# Side-chain replacements in a nanobody against a Streptomyces DUF5753 protein

The target was a DUF5753 domain-containing protein from Streptomyces, possibly a single domain of it.

Target sequence: MYSEWQHRDTGLKPLQQSFVPLFDRTRVFRSYGAGIVPGLLQTRAYAAALLRSIRDFAGGPDDVAEAAEARVARSRGVLYEGEHRFSLVVEEAALRQGVGDAATMAEQLRHLSSVMELPHVKLGVIPFGTGRRFRMMETFTAFDDAAVLVELLTGRVDLTDERTTGQYLAAFTELEDLAVRGEAARTLIGDVSATFTA

Starting nanobody, numbered sequentially along the chain: QVQLVETGGGLVQAGGSLRLSCATSGFEIRFNTLGWYRQAPGKERELVASIIGKVYTKYADSVKGRFTISRDNAKNTISLEMNSLKPDDTAVYYCNIKDKVFRDTDNWGQGTQVTVSS

Structure prediction before any mutation:
Amino acid sequence: MYSEWQHRDTGLKPLQQSFVPLFDRTRVFRSYGAGIVPGLLQTRAYAAALLRSIRDFAGGPDDVAEAAEARVARSRGVLYEGEHRFSLVVEEAALRQGVGDAATMAEQLRHLSSVMELPHVKLGVIPFGTGRRFRMMETFTAFDDAAVLVELLTGRVDLTDERTTGQYLAAFTELEDLAVRGEAARTLIGDVSATFTA
Amino acid sequence: QVQLVETGGGLVQAGGSLRLSCATSGFEIRFNTLGWYRQAPGKERELVASIIGKVYTKYADSVKGRFTISRDNAKNTISLEMNSLKPDDTAVYYCNIKDKVFRDTDNWGQGTQVTVSS
């Protein structure tokens, strides 16, 4: 089922809040960031910069600050509370693309370095130049084995068909195998962070 | 503490059927990649079947259309239905759980012997 990011009359904040029940009942999150930091790990400033670009492109009510606050509150509500687990894979490109200003990016990367140390968070980074037999073009989040949200320019596709959700889970396994974790990921994130703080 | 225990192996005539079962404990199997592998004497262990999510399966070419992997999340069991068995299917069969979410571990049972006589 396709849903637009922005409804002309409702703005971006109600959309962010609508995901709260799904987040709360999900035990295992798997999220792949092809070109952006996954929403689960975004800081307020980073989220605001992205939501600003959506709003400025598509129009609608200007509730960007409130929407960014709602996204962060939703994400922190499951990241630090309850018995949720997270496997996240991000492309190196997503860490190097400027979102907001340099201070925004530096803060975002420090946040990644912090949250990757949580015992219930596994963060992998796929380095530039990694050979792969399989390419993934879309950013997505899998919620247990029950649903996948795929992000498009204009909105998202909500997938609940068991075969299709299984395909995305299999794809995520391939992406996990390509990623570096632990010290290698820590070092890469730190190297990228230095390019924004220099 | 985690365990995987295979049952259902044995001796069967060519053309026959067997159903293997793997009882698991210490896993929430719905979140993991589940599989059956086999190893014939003097050969390397090979993938027979795997399942991700509820229904996304892969099979070795040599068993396609004859074998079916399934899972029961409520009972924490993984099954392999084997039909039209051939002598070349003779091997020790192992169940496998790849836990990349909780433990980042690759977990194996002790194996169960399947012998297909001609």

All structures here were predicted, and every verdict on binding came from scoring their interfaces computationally, with nothing measured.

## Round 1

N32L + I52T + F102Y ranked higher than the starting design and became the baseline. In the binder's CDR1, Leu32 brushed target Arg30, whereas asparagine had made no steady contact. Thr52 in CDR2 kept isoleucine's place against target Leu169 and Ala170, and Tyr102 in CDR3 still leaned on target Arg85.

The clearer changes lay elsewhere. Binder Thr33 gained packing and a hydrogen bond with target Thr173, and binder Lys58 paired with target Glu174, while binder Lys100 lost its salt bridge to target Asp177. The new polar contacts may have helped, but no single replacement could be credited.

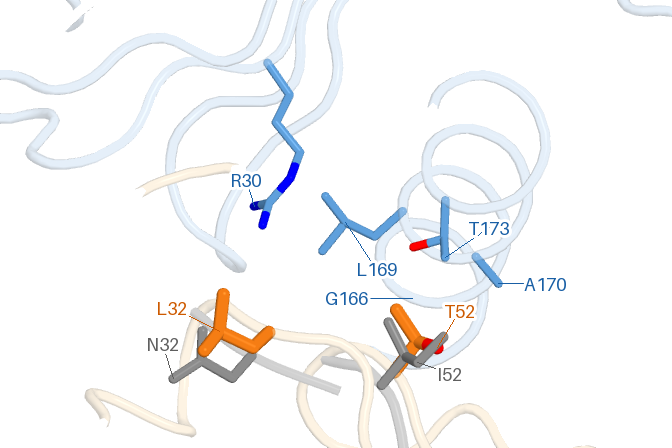
I52T and N32L near target Arg30, Leu169, Ala170 and Thr173, with old side chains in gray, new ones in orange and target residues in blue. Here and below, any dashes link polar atoms that lie close in one sampled model; the text counts only contacts that most of the models share.

## Round 2

With R30S + G53P + K100R, the modelled interface deteriorated sharply. Binder Arg30 had formed a salt bridge with target Asp145, despite lying near the like-charged target Arg27, and serine held no lasting contact. Binder Pro53 only grazed target Asp145. Binder Arg100 kept the backbone hydrogen bond to target Ser87 but now lay against the similarly positive target Arg181.

Salt bridges from binder Glu28 to target Arg27 and from binder Lys54 to target Glu162 also disappeared. Poorer charge pairing was thus a plausible cause, and the baseline stayed.

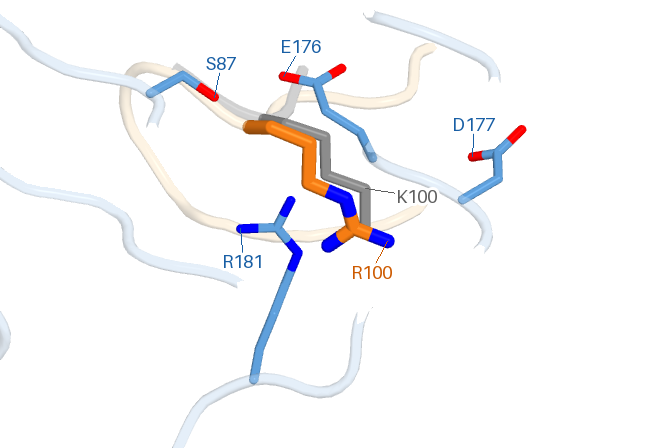
K100R beside target Ser87, Glu176, Asp177 and Arg181.

## Round 3

K100E + V101Y + D104Y scored far below the baseline. No reliable binding pose emerged, so only the old contacts offered clues. In CDR3, Lys100 had rested against target Glu176, Val101 against target Val28 and Arg85, and Asp104 had paired with target Arg181. The replacements risked charge repulsion at the first site, crowding at the second and a lost salt bridge at the third, any of which could have mattered.

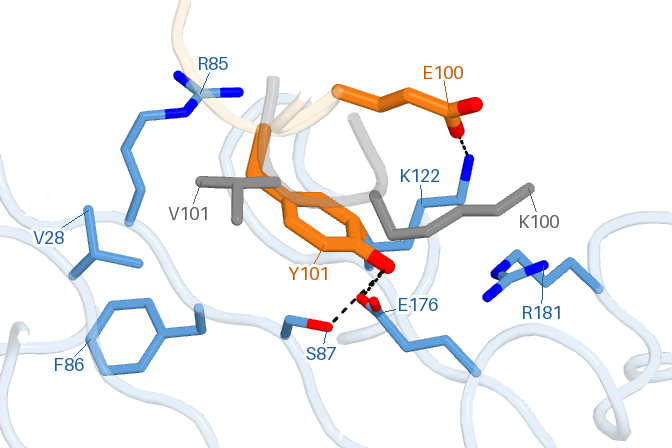
V101Y and K100E with target Val28, Arg85, Ser87, Glu176 and Arg181.

## Round 4

V55Q + Y56W + V101D was a much poorer predicted binder, and its placement on the target was uncertain. In the baseline, binder Val55 and Tyr56 had covered a helical stretch of the target, including Glu162, Arg163, Gly166, Gln167 and Ala170. Glutamine added polarity and tryptophan added bulk there. Binder Asp101 put a charge where valine had met the nonpolar target Val28, a potentially costly swap that was not tested alone.

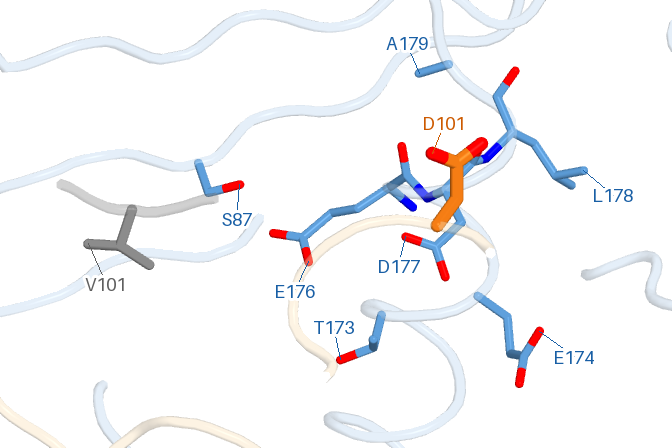
V101D, laid onto the baseline pose, with target Ser87, Thr173, Glu176 and Asp177.

## Round 5

F31L + T33S + Y56N was expected to reduce affinity greatly. Binder Leu31 still reached target Val28 and Asp144 but lost phenylalanine's contact with target Arg27. Binder Ser33 scarcely met target Thr173 and lacked threonine's hydrogen bond. Binder Asn56 touched only target Gly166, giving up Arg163, Gln167 and Ala170. Each side chain had shrunk, and the combined loss of covered surface probably explained the drop.

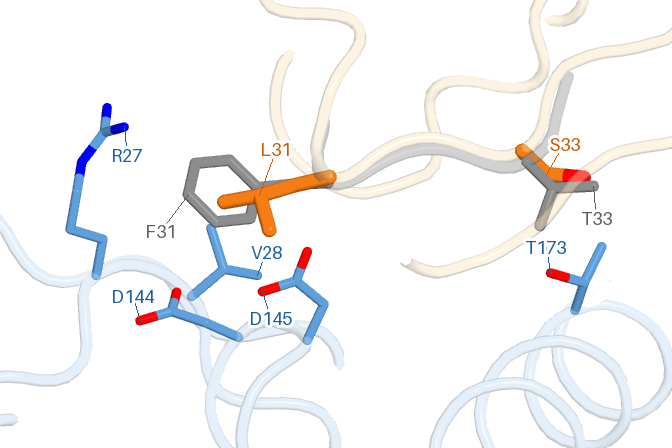
F31L and T33S near target Arg27, Val28, Asp144 and Thr173.

## Round 6

F31Y ranked about level with the baseline, which was retained. Like phenylalanine, binder Tyr31 sat against target Arg27, Val28 and Asp144 and kept the backbone hydrogen bond to target Arg30. The ring apparently did the same job in both, and the added hydroxyl found no new partner.

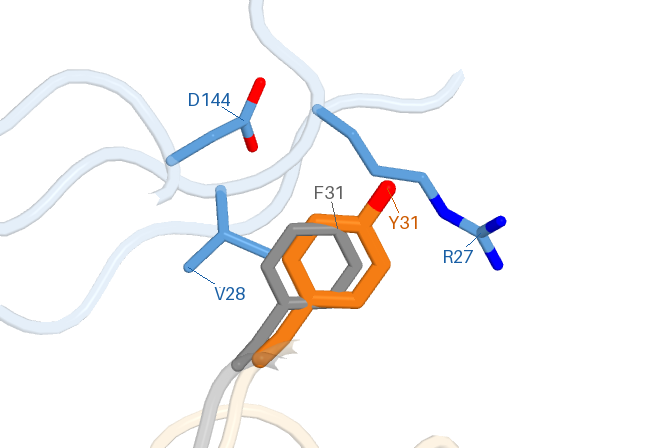
F31Y against target Arg27, Val28 and Asp144.

## Round 7

F31R + G53V + K100H ranked far lower, and the complex could not be modelled with confidence. Binder Arg31 put a positive charge where a ring had lain against target Arg27 and Val28. Binder Val53 added bulk where glycine had skimmed the target, and binder His100 brought a shorter, mostly neutral side chain to the site beside target Glu176. Their separate effects could not be read from this variant.

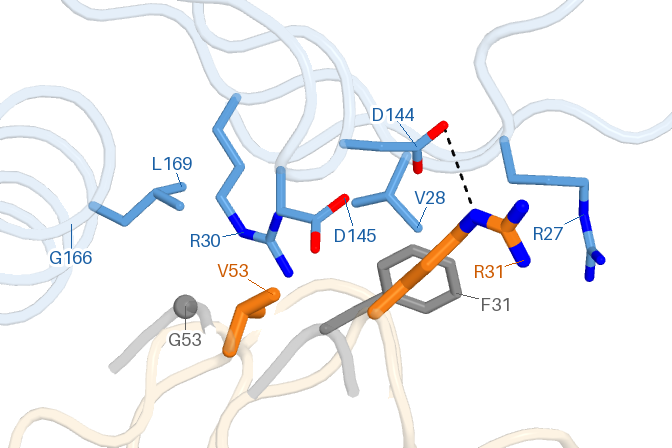
F31R and G53V among target Arg27, Val28, Asp144, Asp145 and Leu169.

## Round 8

D104G on its own made a much poorer predicted binder. Binder Asp104 had formed a salt bridge with target Arg181, and glycine had no stable contact at all. The changes spread beyond CDR3: binder Arg30 and Lys58 lost their pairings with target Asp145 and Glu174. Binder Lys98 picked up target Glu174, but binder Asp99 came close to the like-charged target Glu176. This suggested that the aspartate helped hold the loop and the overall pose, which flexible glycine could not do.

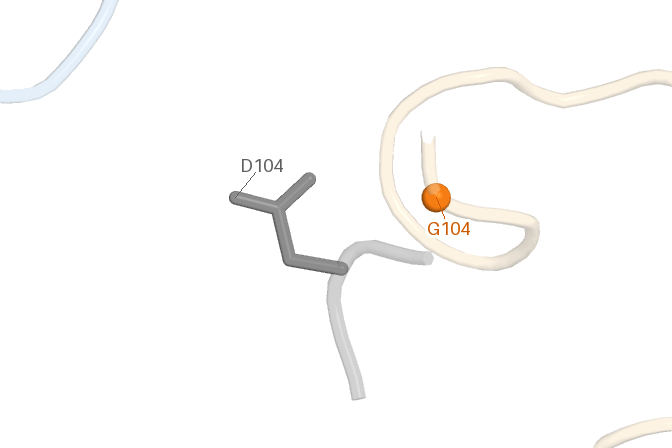
D104G, with the old binder laid onto the new pose and no target residue close enough to be drawn.

## Round 9

F31L + G53R + Y56I fell well below the baseline in score and gave no trustworthy pose. The binder lost the rings at positions 31 and 56, as in round 5, while a long arginine replaced Gly53 close to target Asp145, Gly166 and Leu169. Pairing with that aspartate might have seemed possible, but crowding or the missing aromatic contacts may have outweighed any attraction.

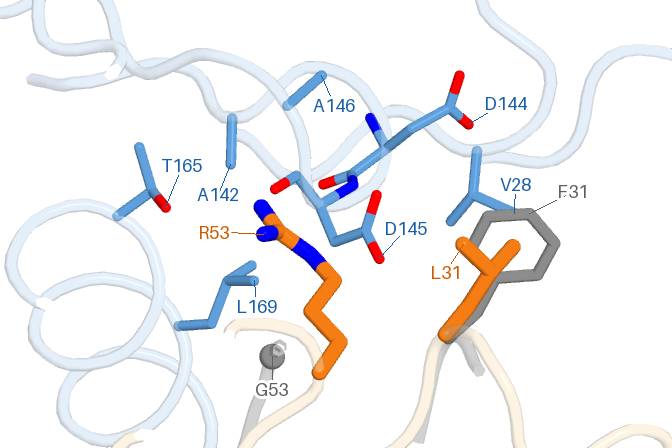
F31L and G53R, laid onto the baseline pose, near target Val28, Asp144, Asp145 and Leu169.

## Round 10

L32M left predicted affinity essentially unchanged and was not carried forward. Binder Met32 made the same glancing contact with target Arg30 as leucine, as might be expected for similar hydrophobic residues at the interface's edge. Binder Lys98 lost a salt bridge to target Asp177, and binder Lys100 its backbone hydrogen bond to target Ser87, without evident cost.

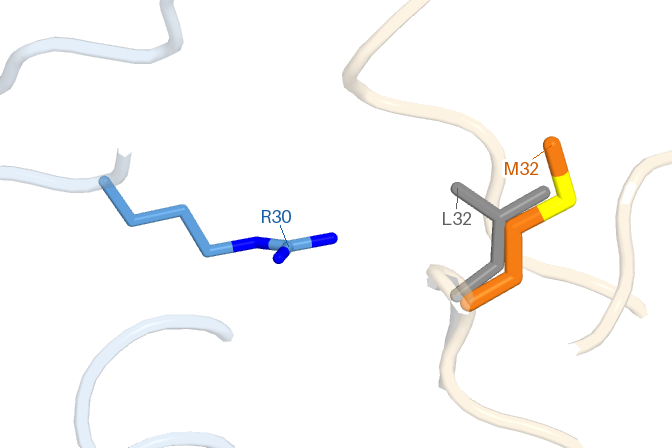
L32M next to target Arg30.

## Round 11

After E28K + F31N + Y102R, the modelled interface deteriorated severely, leaving no dependable pose. Binder Glu28 had paired with target Arg27, binder Phe31 had rested against that same arginine, and binder Tyr102 against target Arg85. Acids and aromatic rings are both good partners for arginine. Removing them while adding positive charges probably made the binder a poor match for this basic patch.

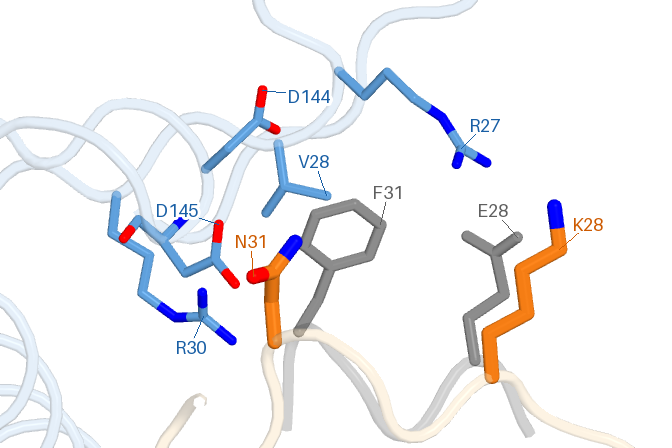
F31N and E28K, laid onto the baseline pose, near target Arg27, Val28, Arg30 and Asp144.

## Round 12

V101G alone ranked far lower than the baseline, with no convincing docked arrangement. Binder Val101 had nestled against target Val28 and Arg85 and made a backbone hydrogen bond to the latter. Glycine removed the nonpolar side chain and probably loosened the backbone too. Alongside the variants carrying tyrosine or aspartate here, this pointed to a site suited to a compact hydrophobic residue.

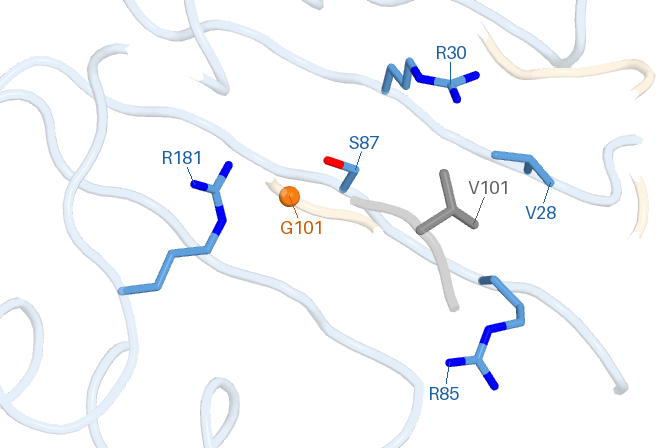
V101G, laid onto the baseline pose, with target Val28, Arg85 and Ser87.

## Round 13

T52G scored below the baseline. Binder Thr52 had been in contact with target Leu169 and Ala170, whereas glycine managed only a faint touch on target Gly166. The salt bridge between binder Lys98 and target Asp177 also went, though that had cost little in round 10. Leaving a nonpolar part of the helix uncovered was the likelier cause.

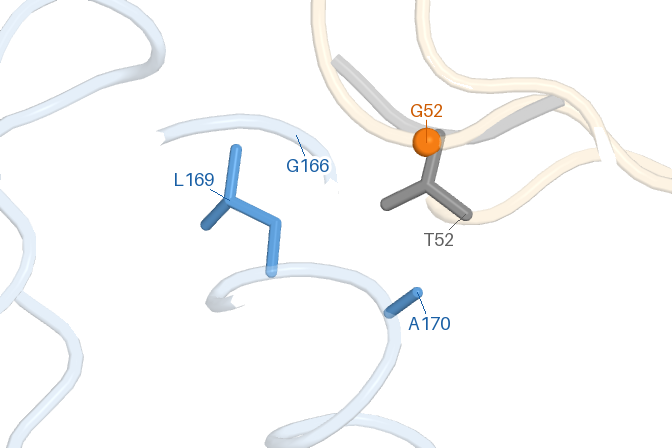
T52G facing target Gly166, Leu169 and Ala170.

## Round 14

G53V was expected to reduce affinity. Binder Val53 sat more firmly against target Asp145 and Leu169 than glycine had, and binder Lys54 gained a hydrogen bond to the backbone of that aspartate. However, Lys54 lost its salt bridge to target Glu162, while binder Thr52 and Val55 parted from target Leu169 and Arg163, respectively. The added side chain seemed to improve its own contacts by displacing its CDR2 neighbors.

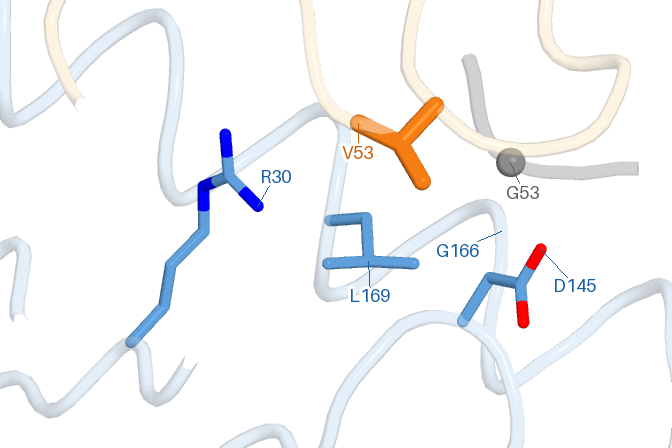
G53V near target Asp145, Gly166 and Leu169.

## Round 15

T52W ranked far higher and became the new baseline. Binder Trp52 kept the contacts with target Leu169 and Ala170, extended over Gly166 and formed a hydrogen bond with target Thr173. A glycine in a helix leaves room for a broad ring, and the indole NH can donate to a threonine hydroxyl, so shape and polarity both appeared to fit.

Binder Thr33 lost packing against target Thr173, binder Lys54 lost contact with target Asp145, and binder Lys58 no longer paired with target Glu174. The tryptophan's gains presumably outweighed these losses.

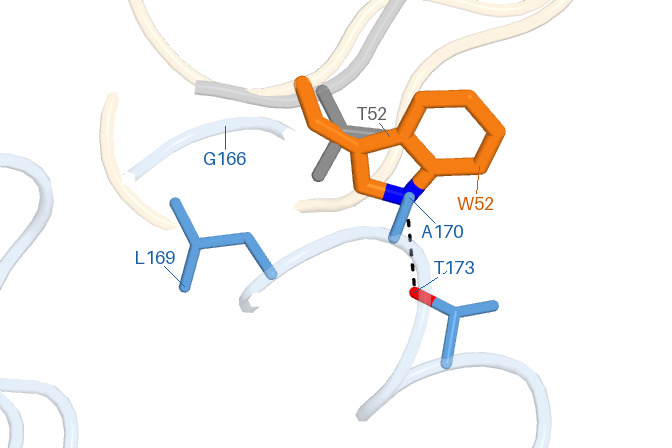
T52W with target Gly166, Leu169, Ala170 and Thr173.

## Round 16

F31G + K54G + Y102F was a poorer predicted binder than the Trp52 baseline. Binder Gly31 kept the backbone hydrogen bond to target Arg30 but none of the ring's packing, and binder Gly54 gave up the salt bridge to target Glu162. Binder Phe102 spread beyond target Arg85 to Val28, Phe86 and Ser87.

Binder Arg30 and Asp99 gained salt bridges to target Asp144 and Arg30, respectively, while binder Thr33, Lys98 and Lys100 lost polar contacts. The glycines may have cost more than the rearrangement returned, but the replacements were not separated.

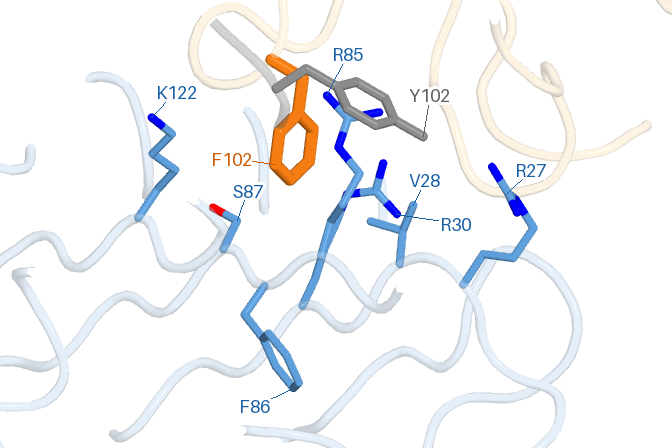
Y102F beside target Val28, Arg85, Phe86 and Ser87.

## The resulting design

The best design overall came from round 15 and carried N32L + I52W + F102Y relative to the start. It ranked far above the starting nanobody, and its interface was predicted with confidence.

Final sequence: QVQLVETGGGLVQAGGSLRLSCATSGFEIRFLTLGWYRQAPGKERELVASIWGKVYTKYADSVKGRFTISRDNAKNTISLEMNSLKPDDTAVYYCNIKDKVYRDTDNWGQGTQVTVSS

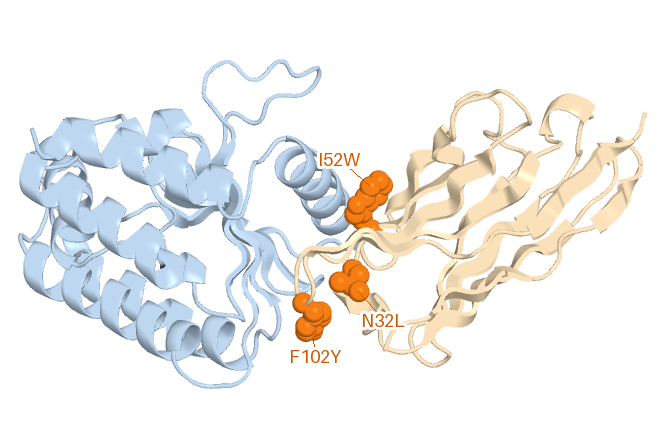
The whole final complex, with the target in pale blue, the binder in pale orange and the side chains that differ from the start as orange spheres.

## What this target wants from a binder

On the target helix around Gly166, Leu169, Ala170 and Thr173, the predictions favored tryptophan at binder position 52, ahead of threonine and then glycine. Next door, they favored leaving Gly53 small. Binder Thr33, Val55 and Tyr56 also engaged this helix, though they were changed only in combinations.

Around target Val28 and Arg85, the models favored compact, hydrophobic Val101 in the binder. Phenylalanine and tyrosine served equally at binder position 31, and position 102 was aromatic in every baseline. Binder position 32 accepted leucine or methionine.

Charge pairs completed the final interface: binder Glu28, Arg30, Lys54 and Lys98 met target Arg27, Asp145, Glu162 and Asp177, respectively. Binder Asp104 also looked worth keeping, although its salt bridge was not among the final contacts.

The predictions most directly argued against glycine at binder positions 52, 101 and 104, and valine at 53. More tentatively, they disfavored removing the rings at 31 and 56 or pointing positive charges at the target's arginines.